Scientist: We have an antibody Fv against a cytotoxic translational repressor from a toxin-antitoxin stability system in Methanomicrobiales.

Target sequence: MPYTVIWTEKALKNLKKLPRETAARIVAAVERTRANPLDHLHPLRGSPYFKLRVGNYRVILDLRKKAMIVYVIKVGKRENVYDRI

Starting design: VH: QVQLVQSGAEVKKPGASVKVSCKASGYTFDSSYLHWVRQAPGQGLEWMGTILPLFGLANYAQKFQGRVSMTRDTSTSTVYMELSSLRYEDTAVYYCARNGNSSDKEEKRGALLTLDYWGQGTLVTVSS VL: QSVLTQPASVSGSPGQSITISCTGTSSDVGRFDVLSWYQQHPGKAPKLMIYEVNKRASGVSSRFSGSKSGNTASLTISGLQAEDEADYYCFSLAINNLYVFGGGTKLTVL

Here is the predicted structure of the unmutated complex.
Amino acid sequence: MPYTVIWTEKALKNLKKLPRETAARIVAAVERTRANPLDHLHPLRGSPYFKLRVGNYRVILDLRKKAMIVYVIKVGKRENVYDRI
Amino acid sequence: QVQLVQSGAEVKKPGASVKVSCKASGYTFDSSYLHWVRQAPGQGLEWMGTILPLFGLANYAQKFQGRVSMTRDTSTSTVYMELSSLRYEDTAVYYCARNGNSSDKEEKRGALLTLDYWGQGTLVTVSS
Amino acid sequence: QSVLTQPASVSGSPGQSITISCTGTSSDVGRFDVLSWYQQHPGKAPKLMIYEVNKRASGVSSRFSGSKSGNTASLTISGLQAEDEADYYCFSLAINNLYVFGGGTKLTVL
């Protein structure tokens, strides 16, 4: 029943720029959404994507309900993560 | 020129363990999932598990849970699959395969389950 | 229950079109968004042919196409050639985050 989480190449590049502890916290937060993604993820206005809040960071996700997949698209600070979405 | 080069054939006794390596080159090792797939003689393909090297995060097929371990060494761009408590039915060719990415497409989504490059295979024979 | 069913074998003559099916159970409905097809010649590693149901891998002939309807995905090979004789596997997600291969189909070119 849990969703499969797939990290895109872009999202992985975003994580590699972050301090180790911050990246680990973000990964753990995403993993916790797998059982019930809609309980944790909020729709992003004006797009098909969802967001997850982790402190000052936001994770942008594409939720594929039919396939039960959560694609992690982008990770960044809340003040600039929405650029180019 | 993506390449996946696997370690050589192994002969093991029942109850032993085997560790197969897969050395990757020609792409960004950390950012691509790598899968292990086996094929018993005359049989079909069987998915065993996958690992994301960046974090060492692995997911295993339920059938192998508790017997399989997938690890990586980022300094050598190598993934390892270890299968323990070997049985005769574990005799198979073991493949590593790279999950392709969507680098030629929009960055917003990655291609999933596109095993685009495969290692040459490693024959593991379990025999008394 | 998370089984992808393929016919054990199919055959065709050079120049014909053939279709290989891959059918999931009703519990796998909606999982075929991320389905791929692989060709395997004897003694060789599998080769990716189709990904995401209907997209051809780089370098794969336009004679190969993929489609999906309901719980059944299909690989169609047109203009059948002797080199197409091989085993073909579908691969997809299954329930509980398990990835699964279909049982495989042996294609014989008569």
């Amino acid at each position: 029943m849990p969703y499969t989480v797939i990290w895109t190449e872009k999202a992985l590049k975003n994580l590699k720029k972050l301090p180790r502890e911050t990246a680990a916290r973000i990964v753990a937060a995403v993993e916790r959404t797998r059982a019930n993604p809609l309980d944790h993820l909020h729709p992003l206005r004006g797009s098909p994507y969802f967001k997850l809040r982790v402190g000052n960071y936001r994770v942008i996700l594409d939720l594929r309900k039919k396939a039960m997949i959560v694609y992690v698209i982008k990770v960044g600070k809340r003040e600039n993560v929405y650029d180019r979405i | 020129q993506v390449q996946l080069v696997q370690s050589g054939a192994e002969v093991k006794k029942p109850g032993a363990s085997v560790k197969v390596s897969c050395k990757a080159s020609g792409y960004t090792f950390d950012s691509s999932y790598l899968h292990w797939v086996r094929q018993a003689p005359g049989q079909g393909l069987e998915w065993m598990g996958t690992i994301l090297p960046l974090f060492g995060l692995a997911n295993y097929a339920q059938k192998f849970q508790g017997r399989v371990s997938m690890t990586r060494d980022t300094s050598t761009s190598t993934v390892y699959m270890e299968l323990s408590s070997l049985r005769y039915e574990d005799t198979a060719v073991y493949y590593c395969a790279r999950n392709g990415n969507s680098s030629d497409k929009e960055e917003k989504r990655g291609a999933l389950l596109t095993l685009d490059y495969w290692g040459q295979g490693t024959l593991v024979t379990v025999s008394s | 229950q998370s089984v992808l069913t393929q016919p054990a074998s199919v055959s065709g003559s050079p120049g014909q079109s053939i279709t290989i099916s891959c059918t999931g159970t009703s519990s796998d409905v909606g999982r075929f968004d991320v389905l791929s097809w692989y060709q395997q010649h004897p003694g060789k590693a599998p080769k990716l042919m189709i990904y995401e149901v209907n997209k051809r891998a780089s370098g794969v002939s336009s004679r190969f196409s993929g489609s999906k309807s309901g719980n059944t995905a299909s690989l169609t090979i047109s203009g059948l050639q002797a080199e197409d004789e091989a085993d073909y596997y579908c691969f997809s997600l299954a329930i509980n985050n398990l990835y699964v291969f279909g049982g495989g189909t042996k294609l014989t070119v008569l």

How does it sit?

Colleague: All structures and outcomes here are computed predictions, with nothing measured in an assay. Residues are numbered sequentially along each chain, and antibody residues are marked heavy or light.

Heavy Leu52, Leu54 and Phe55 cover a hydrophobic patch formed by target Trp7, Leu12, Leu15 and Val27. Heavy Tyr33, heavy Leu112, light Leu93 and light Asn97 meet the target's strands. Salt bridges join heavy Asp30, Glu107 and Arg109 to target Lys16, Lys10 and Asp62, respectively, and light Asp33 to target Arg64.

Scientist: What happens with heavy Phe55Asp in CDR-H2 and light Asn96Lys in CDR-L3?

Colleague: Predicted affinity decreases sharply, and no reliable pose emerges. In the baseline, our best design so far, heavy Phe55 rests on target Leu15 and Val27, while light Asn96 only grazes target Met1. Burying a carboxylate in that greasy patch is the likely problem, though the lysine may contribute.

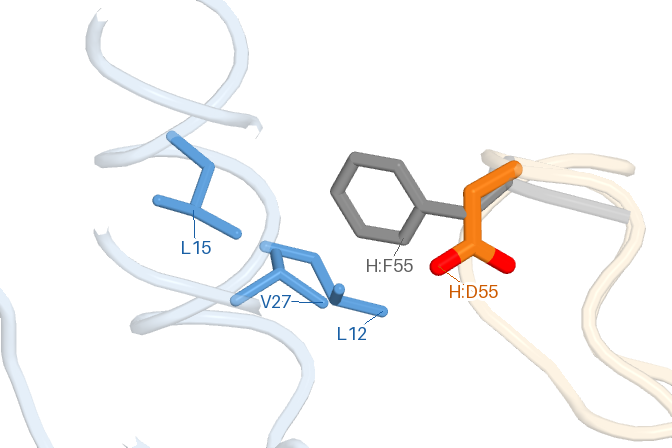
Heavy Phe55Asp laid onto the earlier pose near target Leu12, Leu15 and Val27, with the old side chain gray, the new one orange and target residues blue. These views use one predicted model apiece and draw its polar contacts as dashes; the text follows the consensus of the predictions, so the two can differ.

Scientist: And heavy Arg109Tyr in CDR-H3 with light Gly30Arg in CDR-L1?

Colleague: The modelled interaction gets stronger, so both changes enter the baseline. Heavy Arg109 pairs with target Asp62 but sits near the like charge of target Arg64. Tyrosine hydrogen-bonds to Asp62 and packs against both, plus target Thr8, Tyr71 and Ile73. A neutral ring plausibly suits this mixed surface. Light Arg30 also rests on target Lys66, which glycine hardly reaches, so either change could help.

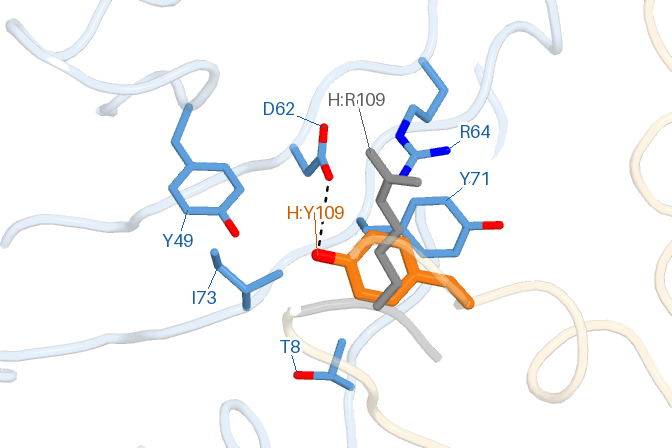
Heavy Arg109Tyr by target Thr8, Asp62, Arg64, Tyr71 and Ile73, with the old binder laid onto the new pose.

Scientist: Suppose we combine heavy Ser103Arg and heavy Tyr109Arg, both in CDR-H3?

Colleague: That scores below the baseline. Neither arginine holds a contact, so the ring's packing goes without the original salt bridge returning. Heavy Asp30 also loses target Lys16. New contacts from heavy Ser102 to target Glu9 and heavy Lys108 to target Ile73 apparently cannot compensate.

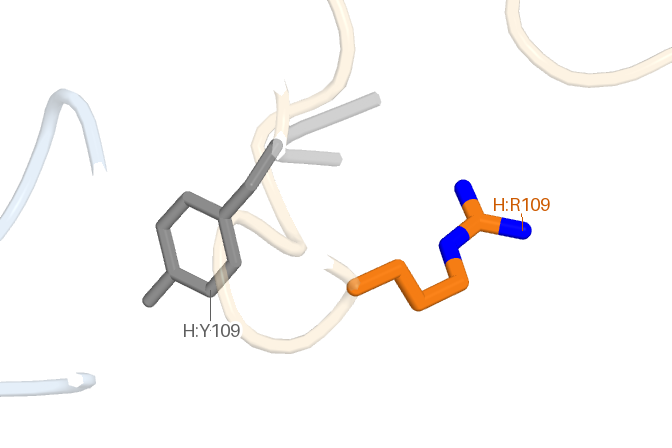
Heavy Tyr109Arg, with the old binder laid onto the new pose.

Scientist: What about heavy Ser103Thr with light Leu93Ala in CDR-L3?

Colleague: Predicted affinity is much lower. Heavy position 103 has no lasting contact either way, but alanine gives up light Leu93's packing on target Thr4 and Ile69. The pose moves, and heavy Tyr109 leaves target Thr8. I suspect the leucine braces the antibody against the strands.

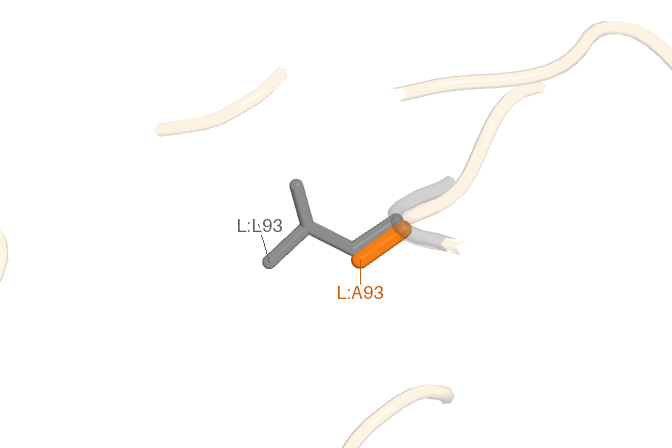
Light Leu93Ala, with the old binder laid onto the new pose.

Scientist: How do light Asp33Trp in CDR-L1 and light Asn97Leu in CDR-L3 fare?

Colleague: The modelled interaction gets weaker. In the baseline, light Asp33 only brushes target Lys66, whereas light Asn97 packs against and hydrogen-bonds to target Thr4. Neither replacement keeps a contact, and the antibody shifts, with heavy Lys108 reaching target Tyr49. Leucine's inability to make that side-chain bond may matter.

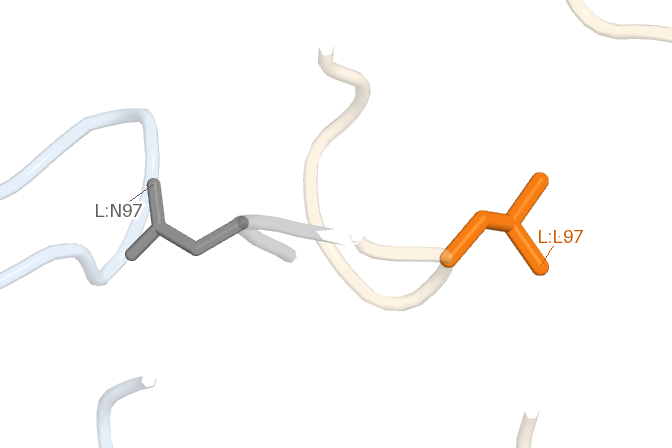
Light Asn97Leu, with the old binder laid onto the new pose.

Scientist: Take heavy Asn101Thr and heavy Tyr109Asn, both in CDR-H3.

Colleague: Predicted affinity decreases. Heavy Thr101 sits more closely on target Glu9 than the asparagine does, but heavy Asn109 keeps none of the tyrosine's contacts. A short amide probably cannot span that surface.

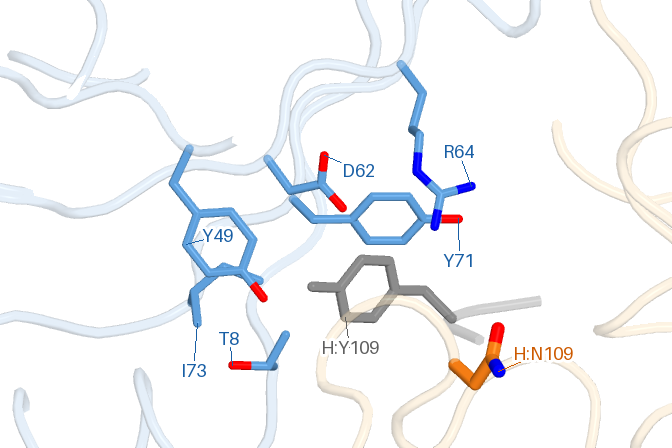
Heavy Tyr109Asn near target Thr8, Asp62, Arg64, Tyr71 and Ile73.

Scientist: And heavy Leu54Pro in CDR-H2 with heavy Tyr109Leu?

Colleague: This variant scores below the baseline. Proline loses heavy Leu54's packing on target Leu12 and Lys16, while heavy Leu109 retains only target Tyr71. Hydrophobicity alone seems not to replace the tyrosine, although the two losses cannot be separated.

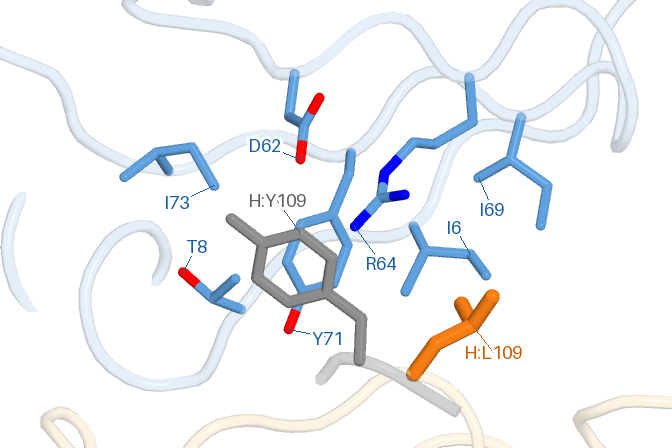
Heavy Tyr109Leu near target Thr8, Asp62, Arg64, Tyr71 and Ile73.

Scientist: What comes of heavy Tyr109Gly with light Leu93Ser?

Colleague: Predicted affinity is lower. Both small residues lose hold of the target, and the pose changes. The variant removes two bulky side chains that share the strand surface, one on target Tyr71 and its neighbours, the other on target Thr4 and Ile69.

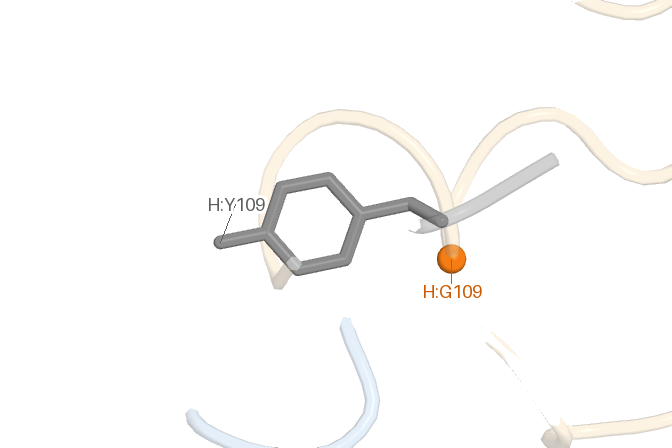
Heavy Tyr109Gly, with the old binder laid onto the new pose.

Scientist: How about heavy Asp30Glu and heavy Ser31Tyr in CDR-H1, plus light Val34Tyr in CDR-L1?

Colleague: Predicted affinity increases, and all three carry forward. Heavy Glu30 preserves the salt bridge to target Lys16. Heavy Tyr31 covers target Glu9, Leu12 and Lys13 along the helix, where serine meets only Glu9. Light Val34 just skims target Ile69 and Tyr71, but tyrosine packs against target Ala67 and Ile69 and hydrogen-bonds to target Arg64. Both rings seem to fill underused space, though no change is tested alone.

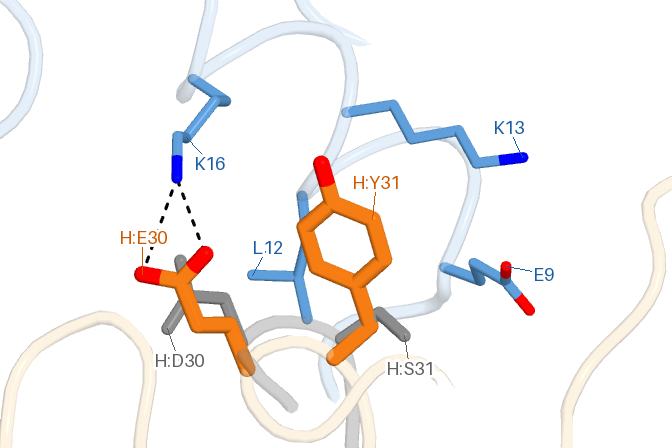
Heavy Ser31Tyr and Asp30Glu beside target Glu9, Leu12, Lys13 and Lys16.

Scientist: What of heavy Tyr33Phe in CDR-H1, with heavy Asp104Glu and heavy Tyr109His in CDR-H3?

Colleague: The modelled interaction gets far weaker, with no dependable pose. Phenylalanine lacks the hydroxyl that can bond heavy Tyr33 to the backbone of target Trp7, and histidine offers a smaller ring for heavy Tyr109's broad footprint. Either could be responsible. Heavy Asp104 has no stable contact to lose.

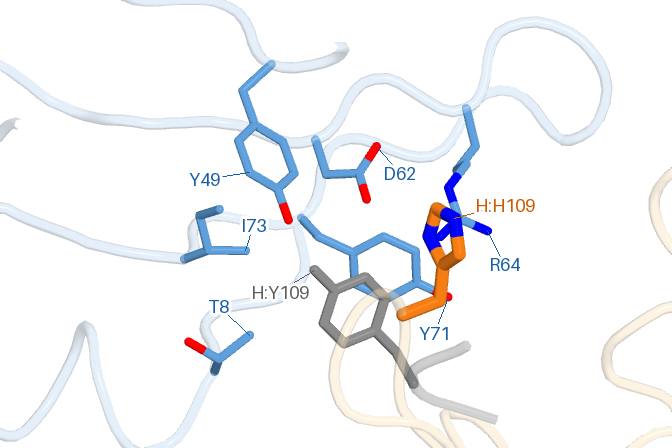
Heavy Tyr109His laid onto the earlier pose near target Thr8, Asp62, Arg64, Tyr71 and Ile73.

Scientist: And heavy Tyr31His with light Asn97Val?

Colleague: It scores far below the baseline. Heavy His31 touches target Lys16 in place of the tyrosine's three helix partners. Light Val97 loses the asparagine's bond to target Thr4 and its packing on Thr4 and Arg34. As the pose moves, heavy Leu113 leaves target Ile6, and light Tyr34 leaves target Ala67 and Ile69. Loosening two separate anchors may explain the spread.

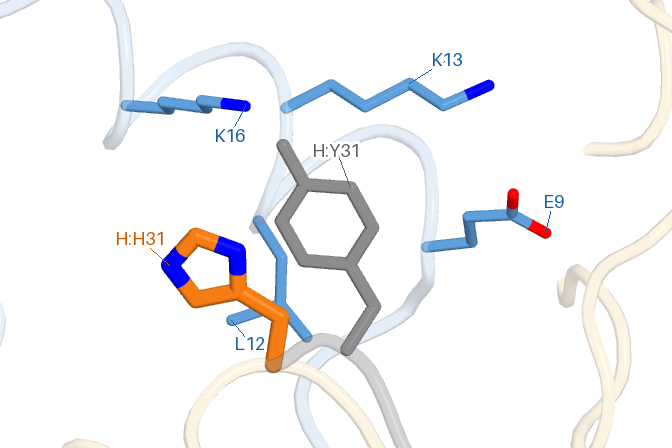
Heavy Tyr31His near target Glu9, Leu12, Lys13 and Lys16.

Scientist: What if heavy Tyr33Phe comes with light Ile95Leu in CDR-L3?

Colleague: Predicted affinity decreases steeply, again without a trustworthy pose. Light Ile95 rests on target Met1, and leucine is a conservative substitute. With heavy Phe33 common to both collapses, I suspect the missing bond to the target Trp7 backbone.

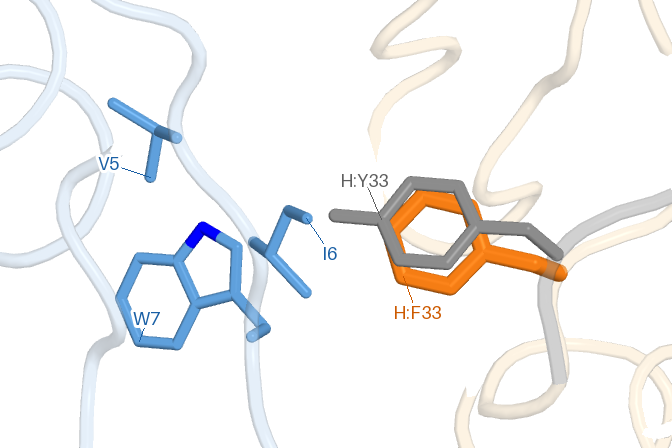
Heavy Tyr33Phe near target Val5, Ile6 and Trp7.

Scientist: How does heavy Leu34Tyr in CDR-H1 do with light Ile95Ala?

Colleague: Predicted affinity is higher, making this the baseline. The contacts don't really explain it. Neither residue at heavy position 34 engages the target, and light Ala95 touches target Met1 less than isoleucine does. Elsewhere, light Arg30 gains target Met68 while heavy Leu112 loses target Tyr71.

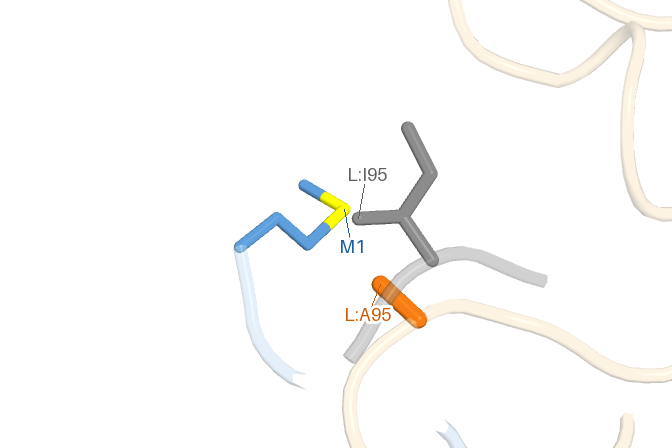
Light Ile95Ala beside target Met1.

Scientist: What about heavy Leu52Met in CDR-H2 with light Tyr99Trp in CDR-L3?

Colleague: Predicted affinity is essentially unchanged, so the baseline stays. Heavy Met52 keeps target Leu12 but loses Trp7, and either ring at light position 99 only grazes target Ile6. Heavy Phe55 trades target Trp7 and Leu12 for Ala23 and Ala24, while heavy Leu54 gains target Leu15. The hydrophobic contacts seem to redistribute without net benefit.

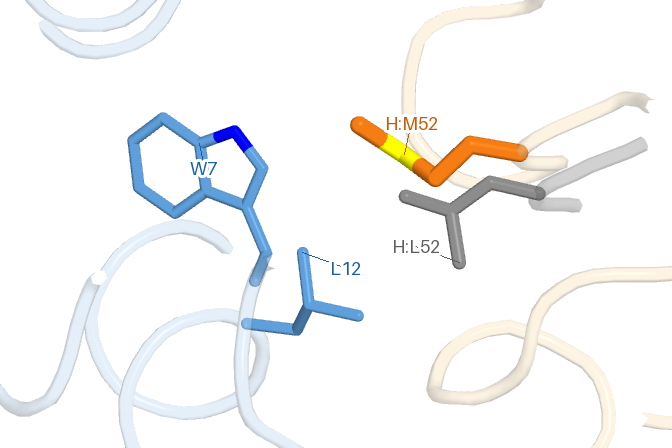
Heavy Leu52Met beside target Trp7 and Leu12.

Scientist: And heavy Phe55Leu with heavy Asp116Glu in CDR-H3?

Colleague: This scores above the baseline, and both changes are kept. Heavy Leu55 holds target Trp7, Leu12 and Val27, giving up Leu15, so the patch apparently needs hydrophobicity but no ring. Heavy position 116 stays out of steady contact. Light Asn96 gains packing on target Pro2, and the light Asn97 backbone bonds to target Thr4, so the benefit may be indirect.

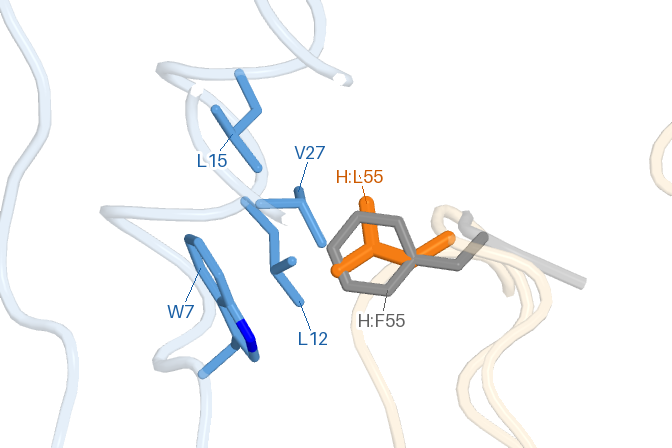
Heavy Phe55Leu near target Trp7, Leu12, Leu15 and Val27.

Scientist: What do heavy Tyr33Ser and light Arg30Ile do?

Colleague: The modelled interaction gets weaker. Serine has a hydroxyl but probably too little reach, losing heavy Tyr33's backbone bond to target Trp7 and its packing on target Ile6. Why this costs less than the phenylalanine variants is unclear. Light Ile30 keeps target Met68 but loses Lys66, and light Lys68 no longer sits near that like charge.

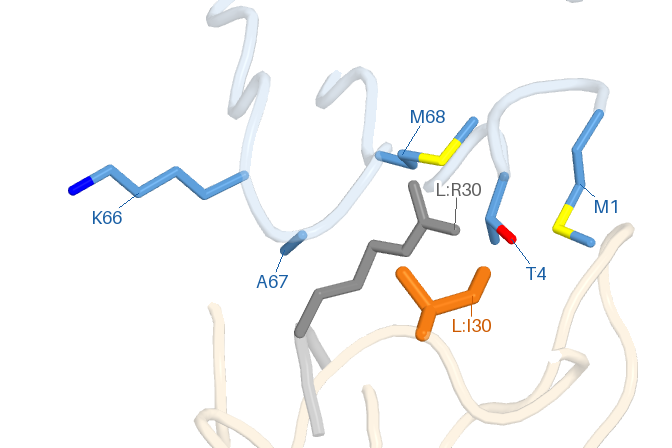
Light Arg30Ile near target Lys66, Ala67 and Met68, with the old binder laid onto the new pose.

Scientist: How about heavy Glu30Tyr, heavy Leu52Met and light Asn96Thr?

Colleague: Predicted affinity is lower. Heavy Tyr30 still touches target Lys16 but cannot form a salt bridge, and heavy Met52 again drops target Trp7. Light Thr96 merely brushes target Met1, losing the asparagine's contact with target Pro2 and bonds to Thr4 and Arg34. Heavy Tyr33, light Ala95 and light Asn97 also lose contacts. Together these seem to outweigh new bonds from light Arg31 to target Thr4 and Met68, and light Tyr34's packing on target Tyr71.

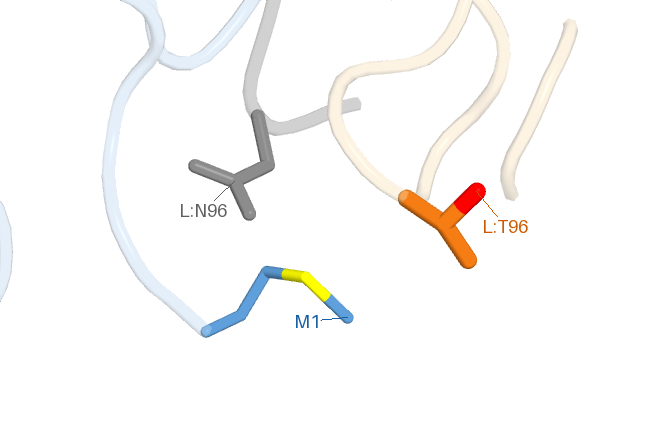
Light Asn96Thr near target Met1, with the old binder laid onto the new pose.

Scientist: Which design comes out best overall?

Colleague: The one combining heavy Asp30Glu, Ser31Tyr, Leu34Tyr, Phe55Leu, Arg109Tyr and Asp116Glu with light Gly30Arg, Val34Tyr and Ile95Ala. Its predicted affinity is far higher than the starting design's, and its interface is modelled with confidence.

Final design: VH: QVQLVQSGAEVKKPGASVKVSCKASGYTFEYSYYHWVRQAPGQGLEWMGTILPLLGLANYAQKFQGRVSMTRDTSTSTVYMELSSLRYEDTAVYYCARNGNSSDKEEKYGALLTLEYWGQGTLVTVSS VL: QSVLTQPASVSGSPGQSITISCTGTSSDVRRFDYLSWYQQHPGKAPKLMIYEVNKRASGVSSRFSGSKSGNTASLTISGLQAEDEADYYCFSLAANNLYVFGGGTKLTVL

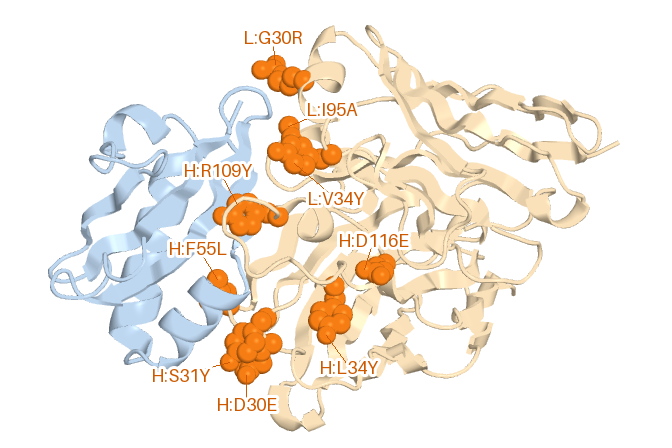
The final complex, with the target pale blue, the binder pale orange and side chains that differ from the start as orange spheres.

Scientist: So what does this target want from a binder?

Colleague: With the caution that the changes always come in groups, the predictions favor hydrophobic side chains at heavy 52, 54 and 55 over the patch around target Trp7 and Leu12. Along the helix, they favor an acid at heavy 30 for target Lys16 and tyrosine at heavy 31.

On the strands, they favor tyrosine at heavy 33 for the target Trp7 backbone, at heavy 109 across target Asp62, Tyr71 and Ile73, and at light 34 by target Arg64 and Ile69. Heavy Leu112 and Leu113 cover target Ile6, light Leu93 bridges target Thr4 and Ile69, and light Arg30 lies along target Lys66 and Met68. Asparagines at light 96 and 97 supply hydrogen bonds around target Thr4.

The predictions argue against putting charge in the hydrophobic patch, replacing heavy Tyr33 or Tyr109, shrinking light Leu93, or making light Asn97 nonpolar.